# A nanobody against a CBM-cenC domain-containing protein

The starting design is a nanobody (VHH) that lies against the strands and loops of its target, a CBM-cenC domain-containing protein from Bacillaceae. All structures and binding effects here are computed estimates that experiments would need to confirm.

Target sequence: MANINRVRNGGFEQSNPNATDSLAPFWIGTGTTEGDDDQLLGNINGDIDAGEFIAQALLPLQVGETYEFKAAITFSDDATSGTIDVSITGSPTRSFQAVNIISTDEYAFYSFTFVATEANAALAIANNSNGDIDIDVVSIKLA

Starting nanobody: QVQLQESGGGLVQAGGSLRLSCAASGNPSSLAPLGWYRQAPGKEREFVAAILNSGITYYADSVKGRFTISRDNAKNTVYLQMNSLKPEDTAVYYCASGSGNYWGQGTQVTVSS

In silico complex, binder last:
Amino acid sequence: MANINRVRNGGFEQSNPNATDSLAPFWIGTGTTEGDDDQLLGNINGDIDAGEFIAQALLPLQVGETYEFKAAITFSDDATSGTIDVSITGSPTRSFQAVNIISTDEYAFYSFTFVATEANAALAIANNSNGDIDIDVVSIKLA
Amino acid sequence: QVQLQESGGGLVQAGGSLRLSCAASGNPSSLAPLGWYRQAPGKEREFVAAILNSGITYYADSVKGRFTISRDNAKNTVYLQMNSLKPEDTAVYYCASGSGNYWGQGTQVTVSS
Repeated sequence: MANINRVRNGGFEQSNPNATDSLAPFWIGTGTTEGDDDQLLGNINGDIDAGEFIAQALLPLQVGETYEFKAAITFSDDATSGTIDVSITGSPTRSFQAVNIISTDEYAFYSFTFVATEANAALAIANNSNGDIDIDVVSIKLA
Repeated sequence: QVQLQESGGGLVQAGGSLRLSCAASGNPSSLAPLGWYRQAPGKEREFVAAILNSGITYYADSVKGRFTISRDNAKNTVYLQMNSLKPEDTAVYYCASGSGNYWGQGTQVTVSS
């Protein structure tokens, strides 16, 4: 059985950055998406400014199994305080400290594991820092 | 696929209140409505409020303190209590599920001055 990504549109490749609702499909929130003319695969990324969030309903999880949340994150401008908060229904909110996130034009991966307690869970990613982030390659897979 | 039905709109005087409902129906595999967007004539759709299955809530700055989102998991329904309504709240309100589709015709809210 393949280890499928429970995050739909996790690479933002299905989104249209030129649309009024640039997060669709699957993502809702106050964030947006952006295209980059120089990127081929994954030409589109999520853009979550300070105080913004994105969220989605996940594909079903297997209750009791351990999953890994993973995302590529960079700050698009310097950030010195606050957190990027990741919430999955039934799990404690997990936080990445803004000072520990790469603040260049390069991405790094940030991850944690959790045990699923709900088959029908939502994922939310909220920017509670003082900077703006770009996010890409969001996944939740069996660990 | 989730089918969403908005209701509760209407005409109200400024300072008044309305309660919107969004029920998921049909044969949804698992997903509940997550929140609300609105669109005024000649303007872009904007986010209003969301409530996650965990109970965590989000509000647009323009509605904080006036609108309250809640959910009834037994009925698979999300509510938007709108108090202290202003003419600038006039819009069609659309329910969102986060399943990649925004269904329904919306419900019209008109706030007279």

Numbering runs sequentially along each chain, without an antibody numbering scheme. The nanobody's CDR1 loop rests Leu34 against target Ile28. In its framework, Tyr37 also meets target Ile28 and hydrogen-bonds to the backbone of target Gly29, Glu44 lies against target Thr20, and Phe47 covers target Thr30 and Phe53. In CDR2, Tyr58 leans on target Phe53, while Asn53 touches target Thr89 and hydrogen-bonds to the backbone of target Asn120.

Every substitution is in the nanobody. Each design is built on and compared with the parent sequence, meaning the best so far.

## CDR3 and CDR2 against the target's aromatic residues and Thr89

Q: If we change serine 99 to valine in CDR3, does the nanobody hold on any differently?

A: Not really; predicted binding is about the same. Ser99 only grazes target Arg8 and Phe26. Valine does likewise and also brushes target Ala57, apparently too lightly for its hydrophobic surface to matter. The parent sequence stays.

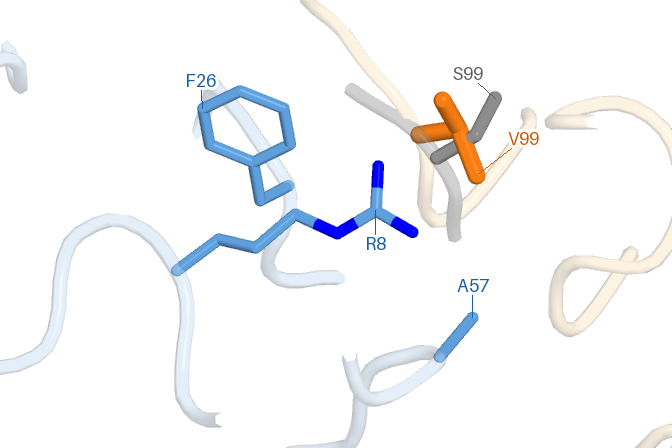
Serine 99 to valine beside target Arg8, Phe26 and Ala57, with the old side chain gray, the new one orange and target residues blue. Here and below, any dashes link polar atoms that lie close in one sampled model; only those that persist from model to model count as bonds in the text.

Q: Suppose we change tyrosine 58 to valine in CDR2. Is that an upgrade for binding?

A: No, it is a predicted downgrade, and Tyr58 stays. The tyrosine ring lies against target Phe53, whereas the valine design cannot be placed with confidence. A short, branched side chain probably cannot replace that broad aromatic contact.

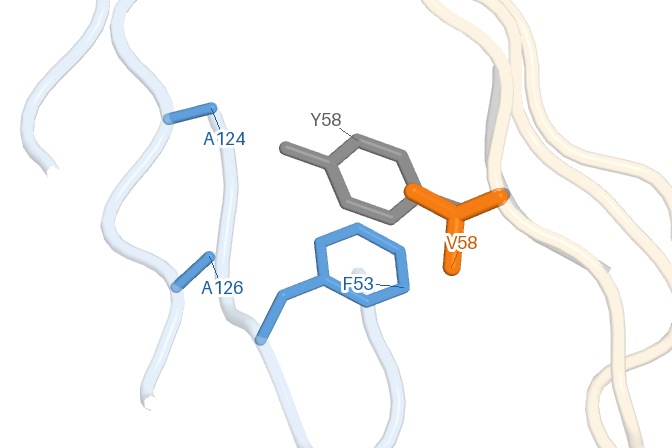
Tyrosine 58 to valine, laid onto the parent's pose, near target Phe53, Ala124 and Ala126.

Q: What is the binding consequence of asparagine 53 to aspartate in CDR2?

A: Essentially unaltered binding is predicted. Aspartate still touches target Thr89 and hydrogen-bonds to it, but the bond to the backbone of target Asn120 disappears. The exchange seems roughly even, and Asn53 is retained.

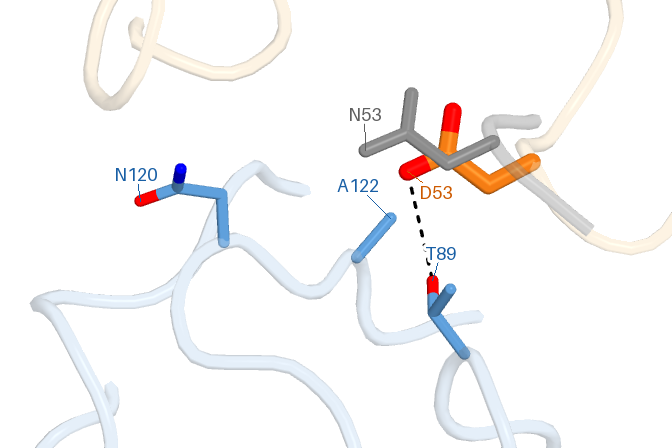
Asparagine 53 to aspartate among target Thr89, Asn120 and Ala122.

## CDR1 and CDR2 around target Ala57, Thr89 and Asn120

Q: Would you expect serine 30 to leucine in CDR1, with threonine 57 to alanine in CDR2, to destabilise the complex?

A: No, the complex is predicted to be greatly stabilised. Neither original residue has a steady target contact. The new alanine has none either, and Leu30 merely skims target Arg8 and Ala57.

The gains appear elsewhere in CDR1: Pro28 now meets target Asn120, and Ala32 settles against target Ala121 and Ala122. The pair may help the loop seat itself, although neither substitution can be credited separately. This design becomes the parent sequence.

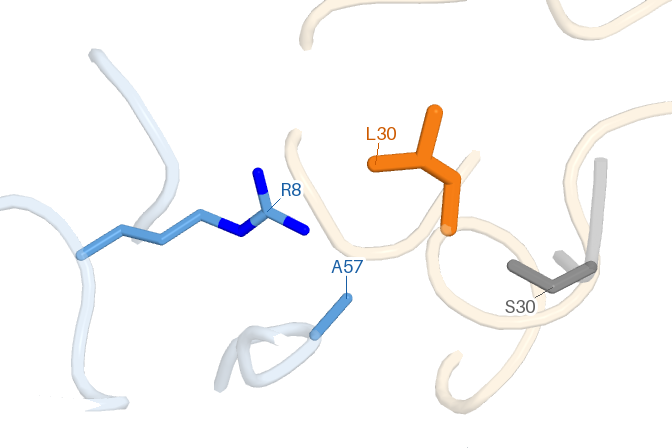
Serine 30 to leucine near target Arg8 and Ala57, with the old nanobody laid onto the new pose.

Q: With serine 29 to arginine in CDR1 and serine 54 to threonine in CDR2, does the nanobody's hold change?

A: Yes, it loses much of its predicted hold. Ser29 lightly touches target Arg8, Ala57, Leu58, Pro60 and Asn120. Arginine presses against target Leu58, Leu59, Pro60 and Asn120 and hydrogen-bonds to that Leu58's backbone, but brings its positive charge close to target Arg8. Thr54 keeps serine's contact with target Thr89.

Meanwhile, nanobody Ser99 loses the backbone hydrogen bond to target Phe26 that it makes in the parent. Repulsion or crowding may outweigh the added contacts, though threonine could contribute. Neither substitution is kept.

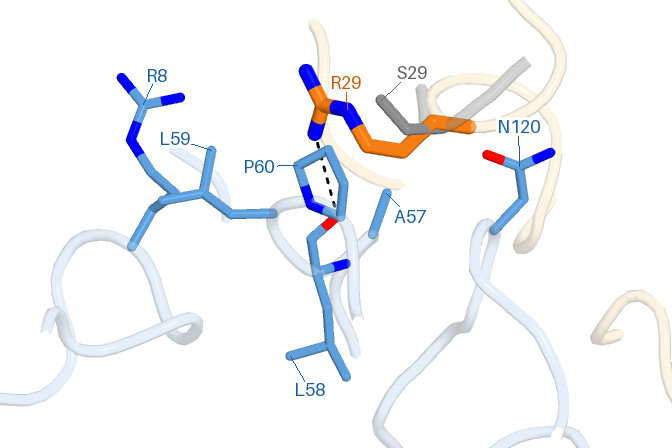
Serine 29 to arginine beside target Arg8, Ala57, Leu58, Leu59, Pro60 and Asn120.

Q: Suppose CDR1 takes proline 28 to glutamate. Does that upgrade binding?

A: No, the prediction is a large downgrade. Proline rests against target Asn120, while glutamate finds no lasting partner. Proline also restricts the backbone, so replacing it may loosen the loop as well as remove a contact. Pro28 stays.

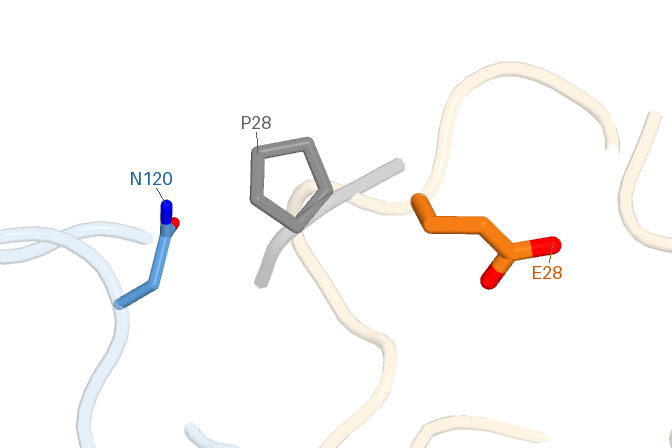
Proline 28 to glutamate near target Asn120.

Q: What happens to binding with serine 29 to isoleucine and serine 54 to isoleucine?

A: Predicted binding is sharply reduced. Ile54 still meets target Thr89, but Ile29 loses serine's light contacts and the pose shifts. Nanobody Pro33 gains target Ile28, while Pro28 leaves target Asn120 and Ala32 leaves target Ala121 and Ala122. The extra bulk may unseat CDR1, though either isoleucine could be responsible. Both serines stay.

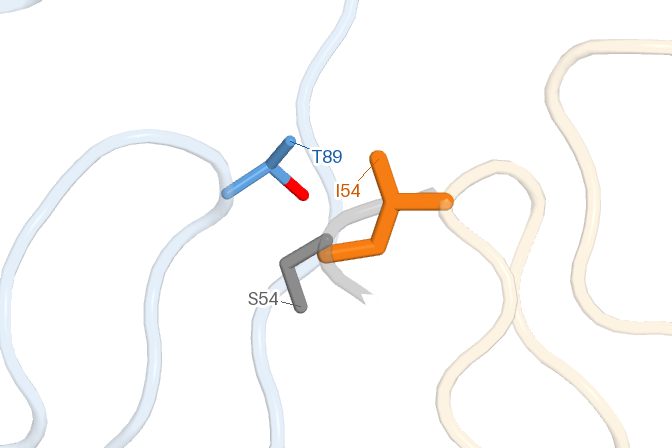
Serine 54 to isoleucine beside target Thr89.

## CDR2 and the CDR3 edge near target Phe26

Q: Would you expect serine 54 to histidine, with glycine 98 to leucine in CDR3, to destabilise the complex?

A: Yes, severe destabilisation is predicted, and no reliable pose emerges. In the parent, Ser54 contacts target Thr89, and Gly98 grazes target Phe26, Ile28, Ala55 and Gln56. Glycine may fit there because it has no side chain, but histidine adds bulk too, so the cause is unresolved. The pair is dropped.

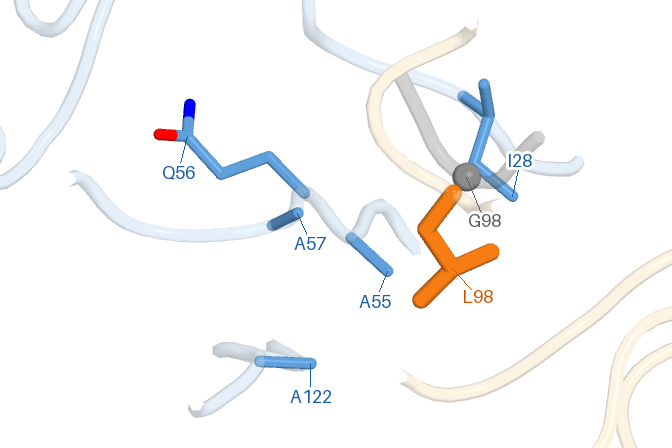
Glycine 98 to leucine near target Ile28, Ala55, Gln56, Ala57 and Ala122.

Q: If we change tyrosine 58 to aspartate, does the nanobody grip any differently?

A: Yes, its predicted grip is far weaker, with no dependable placement. In this parent, Tyr58 lies against both target Phe53 and Ala124. Aspartate offers a short, charged group to that nonpolar patch. Together with the valine result, this suggests the position needs a large ring, and tyrosine remains.

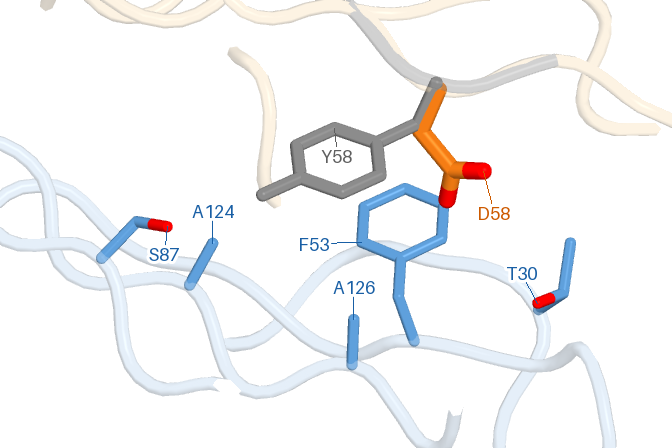
Tyrosine 58 to aspartate, laid onto the parent's pose, near target Thr30, Phe53, Ser87, Ala124 and Ala126.

Q: Suppose we try serine 99 to methionine. Is that an upgrade?

A: No, a downgrade is predicted. Methionine lies against target Arg8 and Phe26, but serine's backbone hydrogen bond to that Phe26 is gone, and nanobody Leu52 loses target Ala124. The long side chain may disturb the fit in a way the smaller valine did not in the starting design. Ser99 stays.

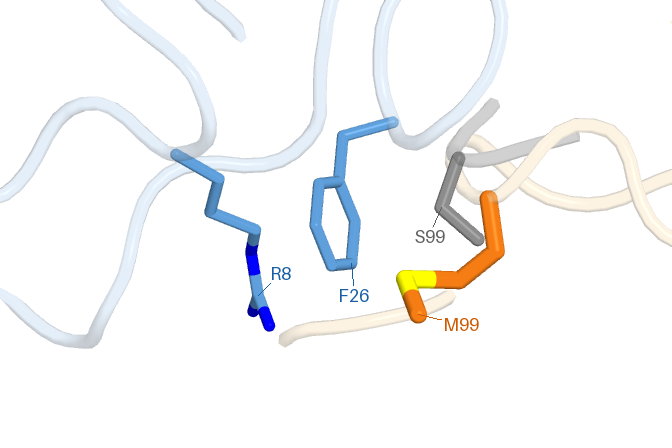
Serine 99 to methionine beside target Arg8 and Phe26.

Q: How does binding respond to serine 54 to aspartate together with serine 99 to proline?

A: Reduced binding is predicted. Asp54 keeps the contact with target Thr89 and adds a hydrogen bond to the backbone of target Gly90. Pro99 preserves the backbone bond to target Phe26 and also nestles against that residue, while nanobody Tyr58 gains target Ala126. These contacts do not explain the decline, and neither substitution is carried forward.

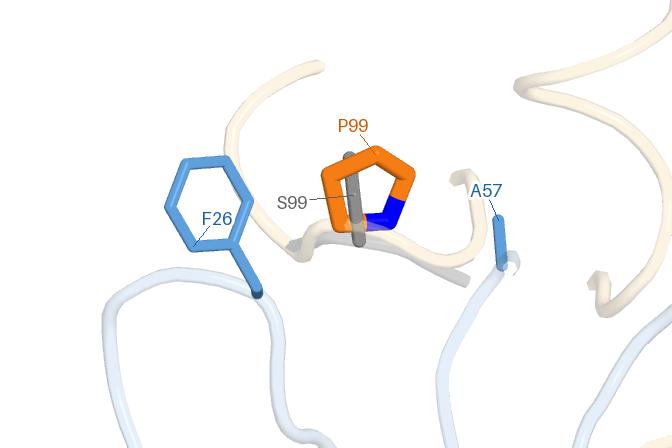
Serine 99 to proline beside target Phe26 and Ala57.

Q: Would you expect glycine 98 to arginine and asparagine 101 to histidine, both in CDR3, to destabilise the complex?

A: Yes, the computed complex is much less stable, and its arrangement is uncertain. The parent's Asn101 just brushes target Pro25 and Phe26, while Gly98 sits by target Phe26, Ile28, Ala55 and Gln56. A long, charged arginine plausibly suits that mostly nonpolar spot poorly, though histidine's share is unknown. The parent sequence stands.

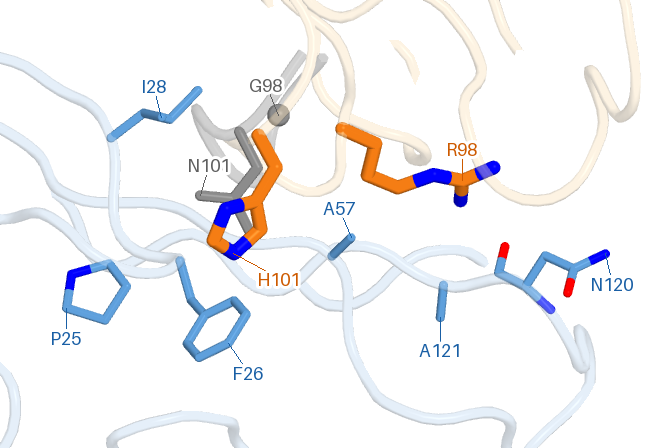
Glycine 98 to arginine and asparagine 101 to histidine, laid onto the parent's pose, near target Pro25, Phe26, Ile28 and Ala57.

Q: Does the nanobody hold on differently with asparagine 53 to threonine and glycine 98 to proline?

A: Yes, predicted binding falls steeply, again without a trustworthy pose. The parent's Asn53 hydrogen-bonds to both target Thr89 and the backbone of target Asn120, which the shorter threonine may not reach. Proline would also stiffen the backbone where Gly98 skims the target. Either could matter, and both are discarded.

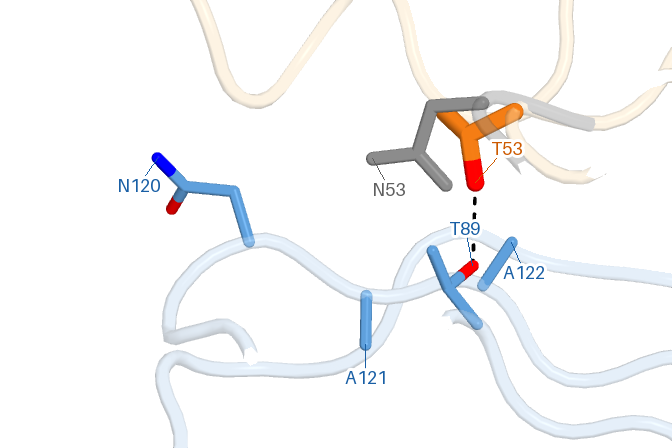
Asparagine 53 to threonine among target Thr89, Asn120, Ala121 and Ala122.

## The target's central strands and neighbouring loops

Q: Suppose we pair serine 29 to arginine with leucine 52 to proline in CDR2. Is that an upgrade?

A: No, it is a major predicted downgrade. Arg29 replaces serine's light touches with firmer contact on target Pro60 and Asn120. Leu52 covers target Ala122 and Ala124, whereas proline meets target Ala55 and Ala124.

The pose shifts, bringing nanobody Leu34 against target Ile28 and Gln56 and letting Tyr37 hydrogen-bond to the backbone of target Gly29. However, Pro28 and Ala32 lose their target contacts, as in the isoleucine pair, which suggests that CDR1's seating matters more than these gains. The parent sequence is unchanged.

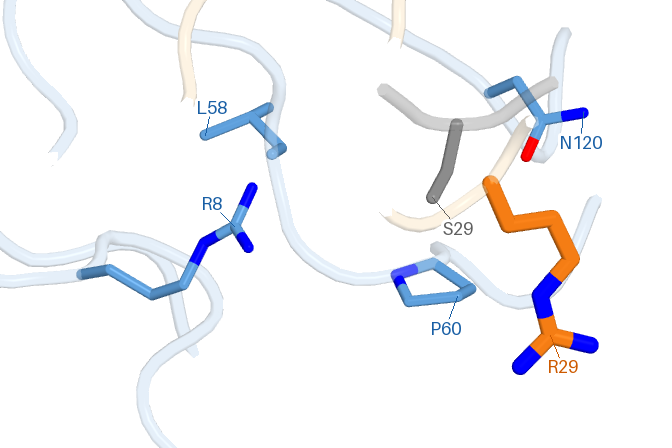
Serine 29 to arginine near target Arg8, Leu58, Pro60 and Asn120.

Q: What is the effect on binding of asparagine 101 to aspartate?

A: Predicted binding is much the same. Both residues only graze target Pro25 and Phe26, so the new charge probably has little to gain or disrupt. Asn101 is retained.

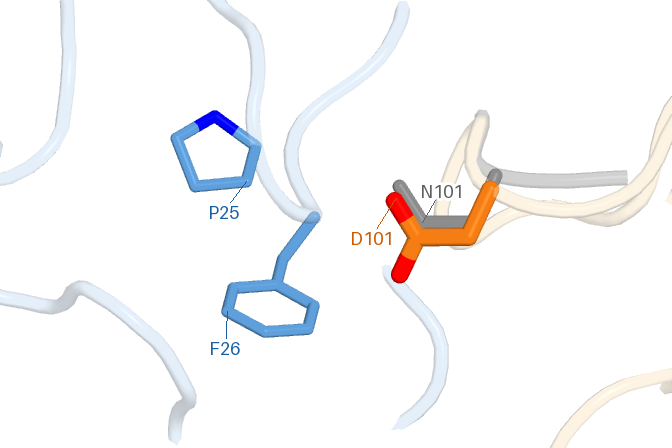
Asparagine 101 to aspartate beside target Pro25 and Phe26.

Q: Would you expect proline 33 to leucine in CDR1 to destabilise the complex?

A: No, the complex is predicted to be stabilised. Proline contacts target Gln56, Ala57 and Ala122. Leucine gives up Ala122, keeps the others and reaches target Ile28 and Ala55, while nanobody Ser29 settles against target Pro60. The longer hydrophobic side chain appears to fill this largely nonpolar patch better. This design becomes the parent sequence.

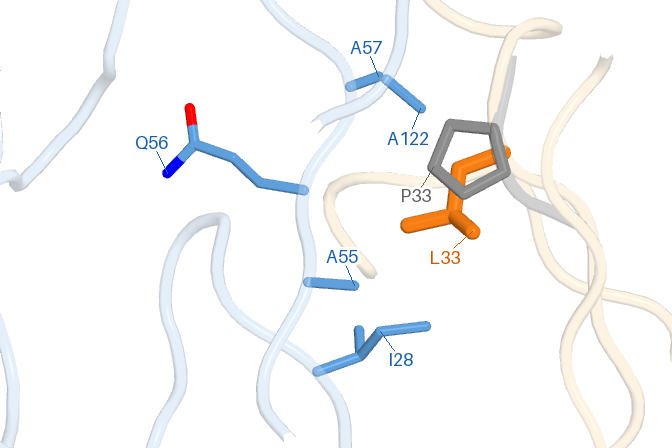
Proline 33 to leucine among target Ile28, Ala55, Gln56, Ala57 and Ala122.

Q: If we combine proline 28 to tyrosine with asparagine 53 to aspartate, is the hold any different?

A: Yes, it is predicted to be far weaker. Tyr28 still meets target Asn120. Asp53 keeps its contact and hydrogen bond with target Thr89 but loses the bond to the backbone of target Asn120. Nanobody Ser29 gains a backbone hydrogen bond to that Asn120 yet leaves target Pro60, and Leu33 loses target Ala57.

Aspartate alone was neutral in the starting design, so suspicion falls on losing proline's shape, although the parent has since changed. Neither substitution is kept.

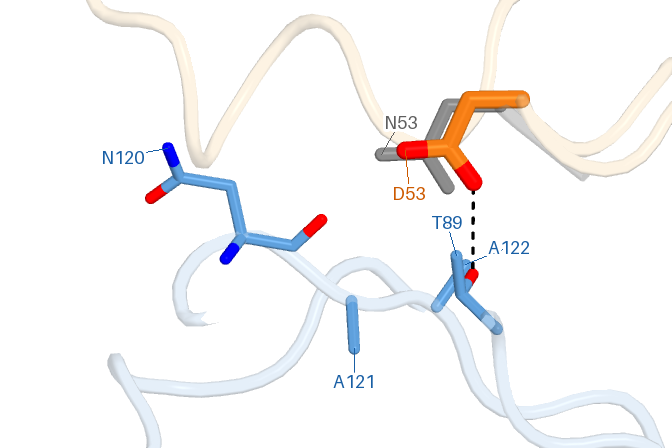
Asparagine 53 to aspartate near target Thr89, Asn120, Ala121 and Ala122.

## The whole interface

The best design carries serine 30 to leucine, proline 33 to leucine and threonine 57 to alanine. It is predicted to bind far better than the starting design, with a confidently modelled interface.

Final nanobody: QVQLQESGGGLVQAGGSLRLSCAASGNPSLLALLGWYRQAPGKEREFVAAILNSGIAYYADSVKGRFTISRDNAKNTVYLQMNSLKPEDTAVYYCASGSGNYWGQGTQVTVSS

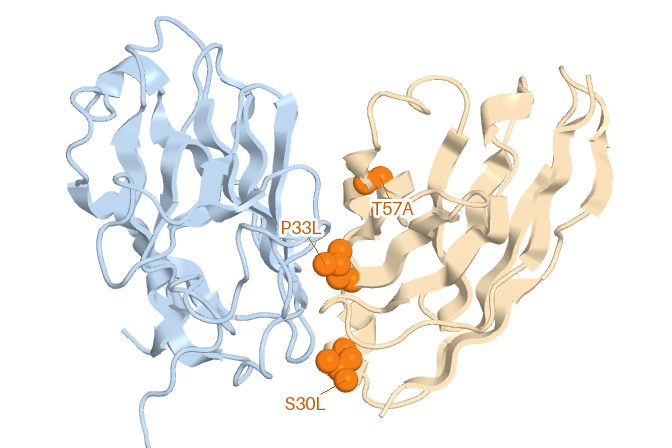
The final complex, with the target pale blue, the nanobody pale orange and side chains that differ from the start as orange spheres.

The predictions favor a closely seated CDR1: rigid Pro28 against target Asn120, small Ser29 by target Pro60, Ala32 on target Ala121 and Ala122, and hydrophobic Leu33 across target Ile28, Ala55, Gln56 and Ala57. The nanobody's Leu30 and Ala57 are favored as a pair, despite little direct contact.

In CDR2, they favor aromatic Tyr58 against target Phe53 and Ala124, nonpolar Leu52 over target Ala122 and Ala124, and hydrogen-bonding Asn53 with small Ser54 at target Thr89. Framework Phe47 and Glu44, never varied, cover target Thr30 and Phe53, and target Thr20, respectively. CDR3 is best left compact, with Gly98 and with Ser99 bonding backbone to backbone with target Phe26.

The predictions argue against replacing the nanobody's Pro28, shrinking its Tyr58 or putting a long side chain at its position 99. Changes at its positions 29, 54 and 98 also deserve caution, though they were tried only in pairs. Above all, they disfavor extra contacts that come at the cost of CDR1's fit.